Target, the small subunit of a bacterial 3-isopropylmalate dehydratase: MIPFTNFESRLIKLPINNVDTDQIIPARFLKTTSKVGLDKQLFNDWRQDPDFVLNRPESQGLQILLAGDNFGCGSSREHAPWALTQWGFRAVISTSFADIFKQNSLKNSLLPIEVPADVHAELFSSDGPAKIDLPNQTLTTPSGREVHFEVDQFSKHCLVKGVDELGYILEQAPEIAAYEASHPAPINALA

Starting binder, a nanobody (VHH): QVQLVESGGGLVQPGGSLRLSCVASGFTFSTSYGSIMGWFRQAPGKEREGLSLIRVAGDVTTSYSDSVKGRFTISRDNAKNTVYLQMNSLKPEDTAVYYCVAFVRQDGSLYPYWGQGTQVTVSS

The two are predicted to dock like this:
Amino acid sequence: MIPFTNFESRLIKLPINNVDTDQIIPARFLKTTSKVGLDKQLFNDWRQDPDFVLNRPESQGLQILLAGDNFGCGSSREHAPWALTQWGFRAVISTSFADIFKQNSLKNSLLPIEVPADVHAELFSSDGPAKIDLPNQTLTTPSGREVHFEVDQFSKHCLVKGVDELGYILEQAPEIAAYEASHPAPINALA
Amino acid sequence: QVQLVESGGGLVQPGGSLRLSCVASGFTFSTSYGSIMGWFRQAPGKEREGLSLIRVAGDVTTSYSDSVKGRFTISRDNAKNTVYLQMNSLKPEDTAVYYCVAFVRQDGSLYPYWGQGTQVTVSS
């Protein structure tokens, strides 16, 4: 995996609540065995509308999706973060995410950022780039407002280092065992 | 409280097989998204080493160390809240205390919990 570095991007605005995994990538595309080209299937039903936000020229190359509440609800589907990352997204901002989508995103280099409702409304009403600093867990809005976001500390470590979660735990066995004996605390404390 | 109970250890001849079991309590596999279970071992005079990991919820995802890949198989039975380690083609160098581990996701972090360990001895 590639290390998750700091970046800035303008926002692709999708003001729709309860976007489910079938809307993100329709189930008809999951029968393919290929992990490649899922970006073409991202939001496929909605992209049939030429006015859909992803079809606009100004959306090309943008790396941040700003979505409504409860993004990624529905069934477990790792194809959803695969489709989002292949299109070019590095982060999704919402007021909440379904737990399954959040976990699948973190292990696939897609950062789910939960923000309070007032920050969410500000982002939808603003123009310009937002800045994401994962090591400091800071989102800087286009107006320069610094907002702290929560992230699972072990997932943060894996993202920053660009390592696979299960493989990393196996490779760090002595450190995990020694730390457990003295500190029954989160794994991220091993970094 | 999270508790892990290993069973299935013992004495076996080289080339033999054993199946370890680890029953978990204090959390439920099918709803513990992001939680991981697996097996580590510690041979006399050596550091504890990771052998295999499995996600307990969602799609089955596994990982194996090079030292056991192809010989050991991790599996789960979520109805029994149990993980298994099938150990085949055992060698004397597999002699160790085998530990079940759970990395349980709580409040956005992974917390490790260890079983008491079970002795596996591979000897003629």

The site is largely helical. A hydrophobic patch formed by target Leu166, Ile169, Leu170 and Ala173 receives binder Ile36, Phe40, Leu53 and Phe103. Charged target residues lie nearby, including Glu78, Lys107, Asp152 and Glu165, the last of which pairs with binder Arg55 and Arg105. Numbering is sequential along each chain and follows no antibody scheme.

All structures here are computed rather than measured, so every effect on binding is a prediction. Each variant is built from and compared with the template, the best design so far.

## Variant 1: positions 55 and 112

Binding is examined first for p.Arg55Lys with p.Pro112Lys, and the prediction is a loss relative to the template. In the template, CDR2 Arg55 forms a salt bridge with target Glu165 and lies against Lys107 and Leu166, while CDR3 Pro112 rests on target Glu180. The variant cannot be placed reliably on the target, so its contacts are unknown and neither replacement can be singled out.

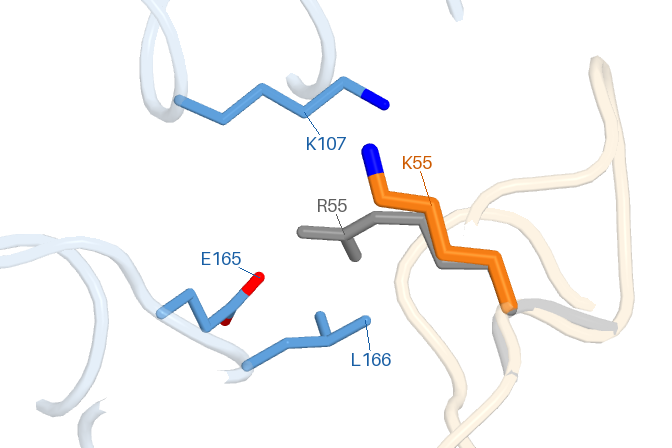
The p.Arg55Lys site, with the variant laid onto the template's pose, shows the old side chain in gray, the new one in orange, and target Lys107, Glu165 and Leu166 in blue. In every panel, a dashed line is a polar contact in that particular model; the text counts only contacts that most of the models share.

## Variant 2: positions 36 and 55

The thing to know about p.Ile36Lys with p.Arg55Val is that the pair greatly weakens the predicted interaction. Ile36 in CDR1 normally sits against target Glu165 and Leu166, as does binder Arg55. No dependable bound structure emerges. Burying a charge beside a leucine and shortening residue 55 are both plausible costs.

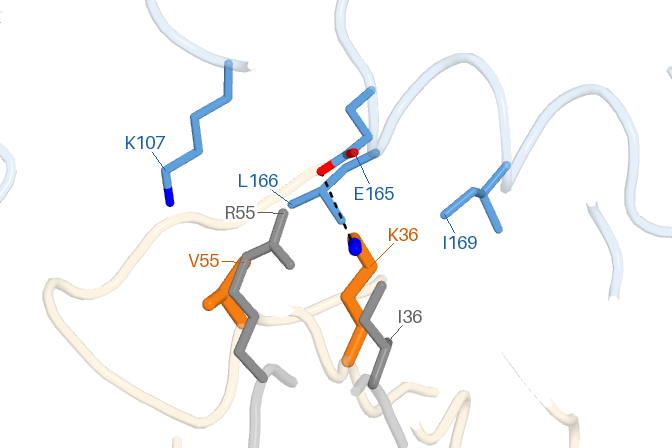
Replacements p.Ile36Lys and p.Arg55Val appear with target Lys107, Glu165, Leu166 and Ile169.

## Variant 3: positions 105 and 111

With p.Arg105Tyr and p.Tyr111Ser, both in CDR3, predicted binding suffers. The template's Arg105 hydrogen-bonds to target Gln103 and forms salt bridges with Asp152 and Glu165, and its Tyr111 meets target Pro186. Tyrosine cannot supply those salt bridges, which may explain the loss, although the variant's placement is uncertain and the serine may contribute.

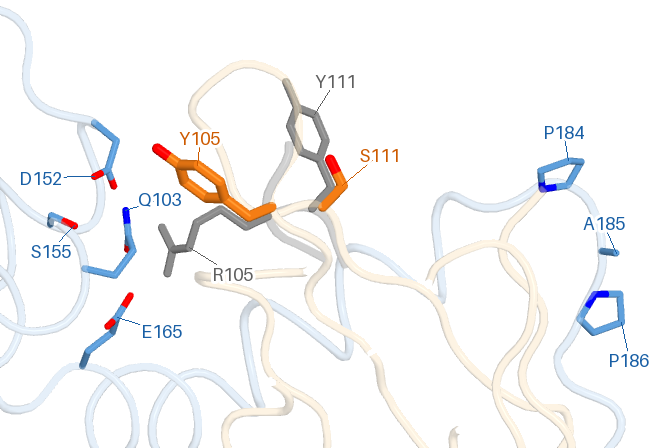
Replacements p.Arg105Tyr and p.Tyr111Ser are drawn among target residues including Gln103, Asp152, Glu165 and Pro186.

## Variant 4: position 111

Set against the template, p.Tyr111Phe is predicted to be about equivalent. The ring keeps its contact with target Pro186 and also reaches Ala185, suggesting that the tyrosine hydroxyl adds little. The template retains Tyr111.

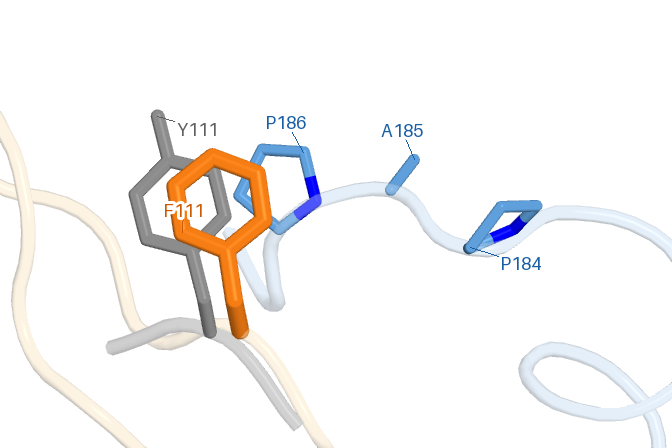
Replacement p.Tyr111Phe is shown beside target Pro184, Ala185 and Pro186.

## Variant 5: position 53

When p.Leu53Trp is examined, the result is a large loss in predicted binding. Leu53 in CDR2 nestles among target Leu166, Ile169 and Leu170, whereas the tryptophan variant finds no convincing bound position. Both side chains are hydrophobic, so the likely difficulty is the bulk of the indole ring.

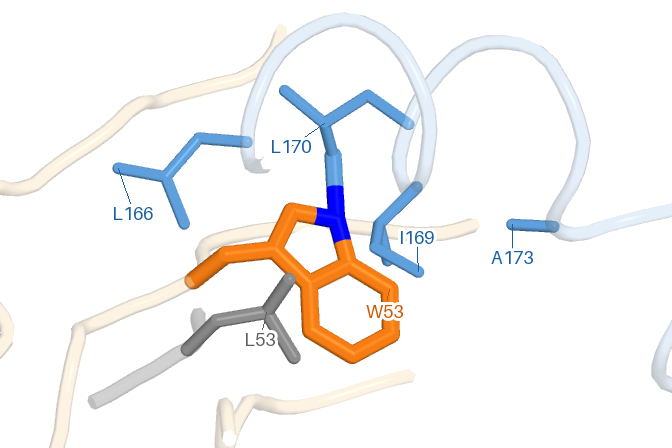
Replacement p.Leu53Trp appears with target Leu166, Ile169, Leu170 and Ala173.

## Variant 6: positions 103 and 109

The point about p.Phe103Trp with p.Ser109Tyr is that the predicted interaction stays much the same. Binder Trp103 lies on target Ile169, as the phenylalanine does. Binder Ser109 only grazes target Asp152, while Tyr109 leans on target Gln153 and Pro186. The larger rings are accommodated without evident benefit, and neither is kept.

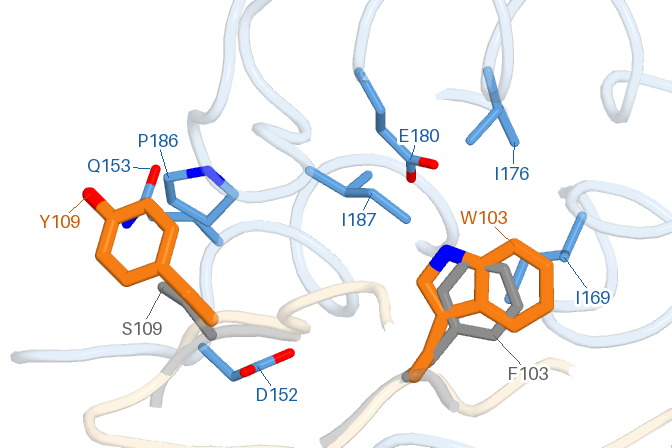
Replacements p.Phe103Trp and p.Ser109Tyr are drawn with target residues including Asp152, Gln153, Ile169 and Pro186.

## Variant 7: position 61

As for p.Thr61Ser, predicted binding is essentially unaffected. Either side chain at this CDR2 position merely brushes target Leu166, so the missing methyl group probably matters little. Binder Ser109 gains a hydrogen bond to target Asn188, but with no overall advantage the template stands.

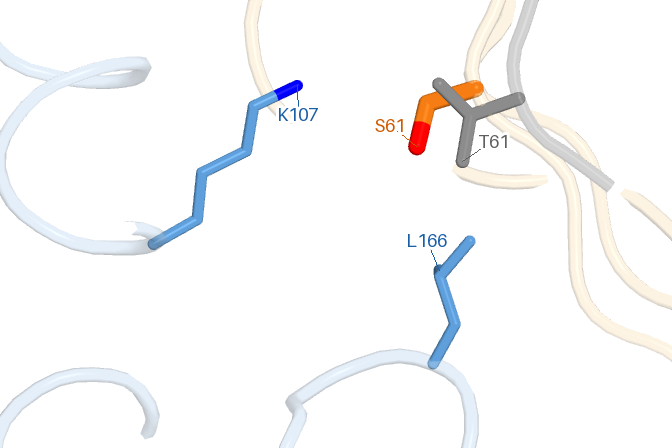
Replacement p.Thr61Ser is shown with target Lys107 and Leu166.

## Variant 8: position 55

Compared with the template, p.Arg55Gly is predicted to bind less well. Glycine has no side chain to pair with target Glu165 or cover Lys107 and Leu166, and the complex cannot be modeled with confidence. This single replacement suggests that a side chain here is useful, although added flexibility in CDR2 could also play a part.

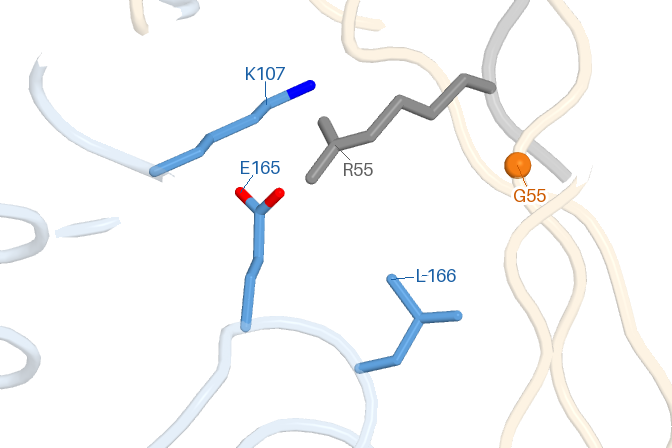
Replacement p.Arg55Gly appears with target Lys107, Glu165 and Leu166.

## Variant 9: positions 55 and 109

Binding is next examined for p.Arg55Tyr with p.Ser109Asn, and the prediction is a large gain. Both replacements enter the template.

Binder Tyr55 preserves the packing against target Lys107 and Leu166 and exchanges the salt bridge to Glu165 for a hydrogen bond. Unlike arginine, it brings no positive charge close to target Lys107. Binder Asn109, like the serine, scarcely reaches target Asp152, and binder Ile36 loses contact with target Glu165. Relief of repulsion with packing intact is a reasonable explanation, but no variant separates the two replacements.

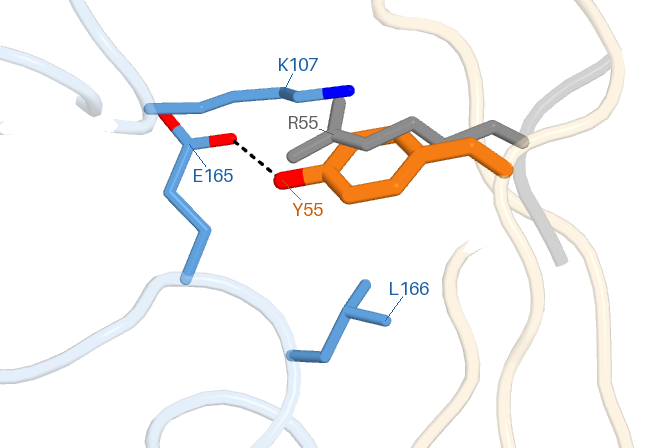
Replacement p.Arg55Tyr is drawn with target Lys107, Glu165 and Leu166.

## Variant 10: positions 36 and 112

What matters about p.Ile36Thr with p.Pro112Lys is that the predicted interaction weakens sharply. Binder Thr36 still meets target Leu166, though it is smaller and more polar than isoleucine. Binder Lys112 gives up the proline's contact with target Glu180 and finds no stable partner.

Elsewhere, binder Phe40 gains contact with target Leu170 and binder Thr61 hydrogen-bonds to target Glu78, but a backbone hydrogen bond between binder Gly108 and target Gln153 disappears. The interface seems to shift, and either replacement could be responsible.

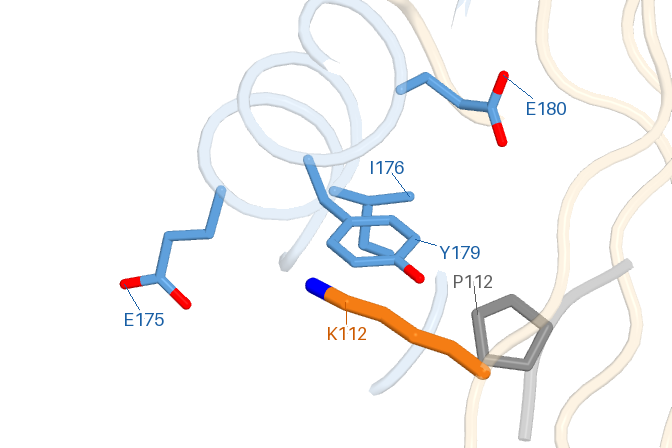
Replacement p.Pro112Lys is shown with target Glu175, Ile176, Tyr179 and Glu180.

## Variant 11: position 61

With p.Thr61Asn, predicted binding hardly changes, and the template keeps threonine. Both residues make only glancing contact with target Glu78, Lys107 and Leu166, consistent with a peripheral position. A new hydrogen bond from binder Trp114 to target Glu180 brings no clear advantage.

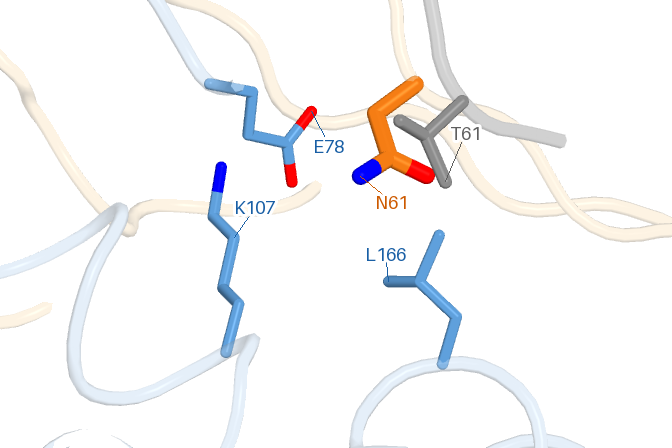
Replacement p.Thr61Asn appears with target Glu78, Lys107 and Leu166.

## Variant 12: position 108

Relative to the template, p.Gly108Leu is predicted to bind better, and it is carried forward. Gly108 in CDR3 holds target Gln153 through a hydrogen bond between their backbones. Leucine preserves that bond and lays a side chain along target Glu150, Val151 and Asp152. The added packing probably accounts for the gain, since even acidic residues offer nonpolar carbon atoms to pack against.

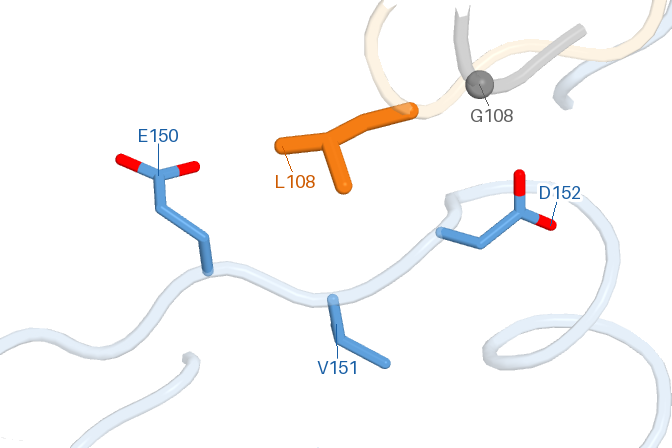
Replacement p.Gly108Leu is drawn beside target Glu150, Val151 and Asp152.

## Variant 13: position 36

Examining p.Ile36Glu reveals a large loss in predicted binding. The glutamate retains the isoleucine's contact with target Leu166 but places a negative charge near target Glu165. Repulsion and the cost of removing water from a carboxylate are likely causes. Every variant with a polar residue here fares much worse, and this one isolates the position.

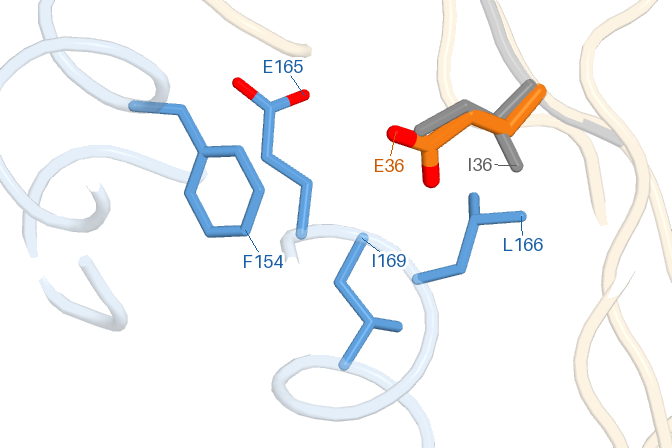
Replacement p.Ile36Glu is shown with target Phe154, Glu165, Leu166 and Ile169.

## Variant 14: position 59

The thing to note about p.Asp59His is that it greatly weakens the predicted interaction. Asp59 in CDR2 lies near the like charge of target Glu78, whereas His59 makes a backbone hydrogen bond with that residue and touches target Trp82. These local changes look favorable and do not explain the result. The cost may arise at binder Arg105, which loses its packing and salt bridge with target Asp152 and its hydrogen bond to target Ser155, even as binder Ile36 regains contact with target Glu165.

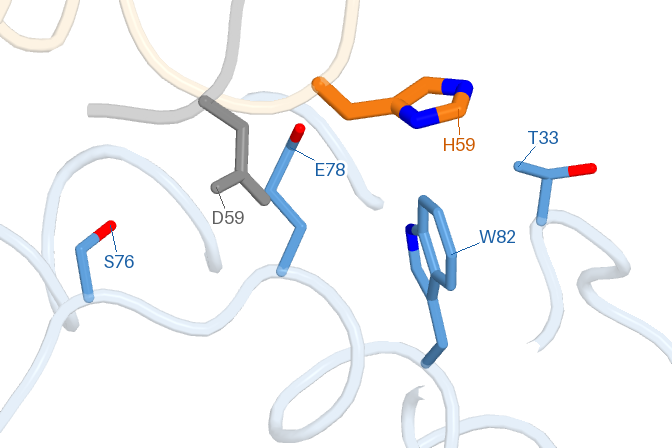
Replacement p.Asp59His appears with target Thr33, Ser76, Glu78 and Trp82.

## Variant 15: positions 105 and 110

In the case of p.Arg105Tyr with p.Leu110Ile, predicted binding declines. Binder Tyr105 touches and hydrogen-bonds to target Asp152, but lacks the arginine's salt bridges to Asp152 and Glu165 and its contacts with Gln103 and Ser155. Binder Ile110 stays on target Phe154 without the leucine's backbone bond to target Ile187. Also lost are binder Glu47's contact with target Pro174 and binder Asn109's backbone hydrogen bond with target Asp152.

Both variants carrying Tyr105 lose ground, which suggests that the positive charge matters, though neither changes that position alone.

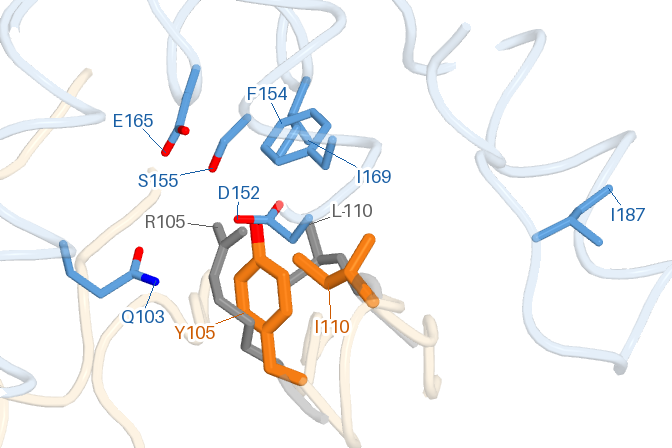
Replacements p.Arg105Tyr and p.Leu110Ile are drawn with target residues including Asp152, Phe154, Glu165 and Ile187.

## Variant 16: position 111

Against the template, p.Tyr111His comes out about level in predicted binding and is not adopted. The histidine leaves target Pro186 without finding another lasting contact, and binder Glu47 parts from target Pro174. Neither contact appears essential.

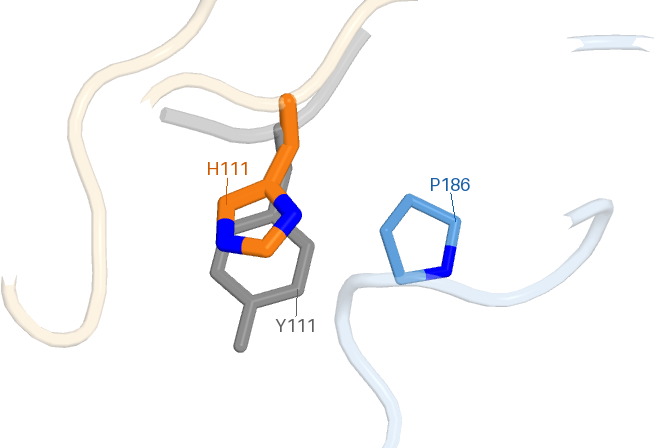
Replacement p.Tyr111His is shown with target Pro186.

## Variant 17: position 112

Binding is examined for p.Pro112Ile, and the prediction is near parity with the template, which keeps proline. Pro112 here touches target Glu180 and Ile187, while isoleucine touches target Ile187 and Ala189. Binder Glu47 and Asn109 again lose their respective links to target Pro174 and Asp152. One nonpolar side chain seems able to stand in for the other.

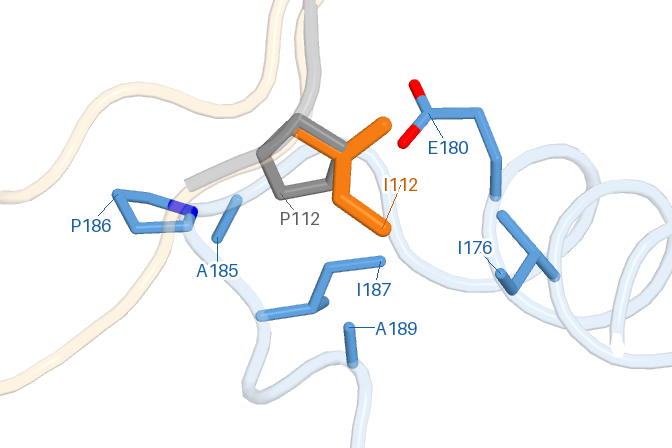
Replacement p.Pro112Ile appears among target residues including Glu180, Ile187 and Ala189.

## The resulting design

The best design combines p.Arg55Tyr, p.Gly108Leu and p.Ser109Asn. Its interface is modeled with confidence, and it is predicted to bind far better than the starting nanobody.

Final sequence: QVQLVESGGGLVQPGGSLRLSCVASGFTFSTSYGSIMGWFRQAPGKEREGLSLIYVAGDVTTSYSDSVKGRFTISRDNAKNTVYLQMNSLKPEDTAVYYCVAFVRQDLNLYPYWGQGTQVTVSS

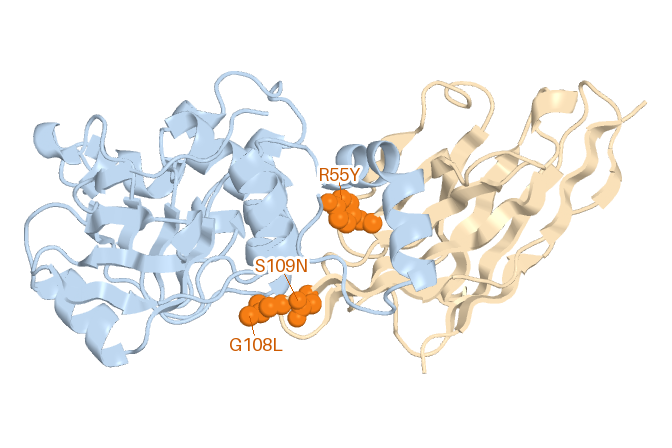
The whole final complex shows the target in pale blue and the binder in pale orange, with side chains that differ from the start as orange spheres.

## What the target favors

The predictions favor nonpolar cover for target Leu166, Ile169 and Leu170, supplied by medium-sized aliphatic residues at binder positions 36 and 53 and an aromatic ring at 103. Beside this patch, they favor Arg105 to bridge target Asp152 and Glu165. They also favor a large, neutral hydrogen-bond donor at binder position 55, between target Lys107 and Glu165, with the caveat that Tyr55 is assessed only alongside Asn109.

In CDR3, the favored design has Leu108 and Leu110 packing along target residues 150 to 154, with backbone hydrogen bonds to target Gln153 and Ile187, respectively. Binder positions 61, 111 and 112 are more permissive, accepting small polar residues, other aromatic rings and isoleucine, respectively, without predicted gain.

The predictions argue against charge at binder position 36, tryptophan at 53 and glycine at 55. On the weaker evidence of paired replacements, they also discourage Thr36, Tyr105 and Lys112. Histidine at 59 is strongly disfavored even though it removes an apparent repulsion, so a local repair is best judged by its modeled effect on the whole interface.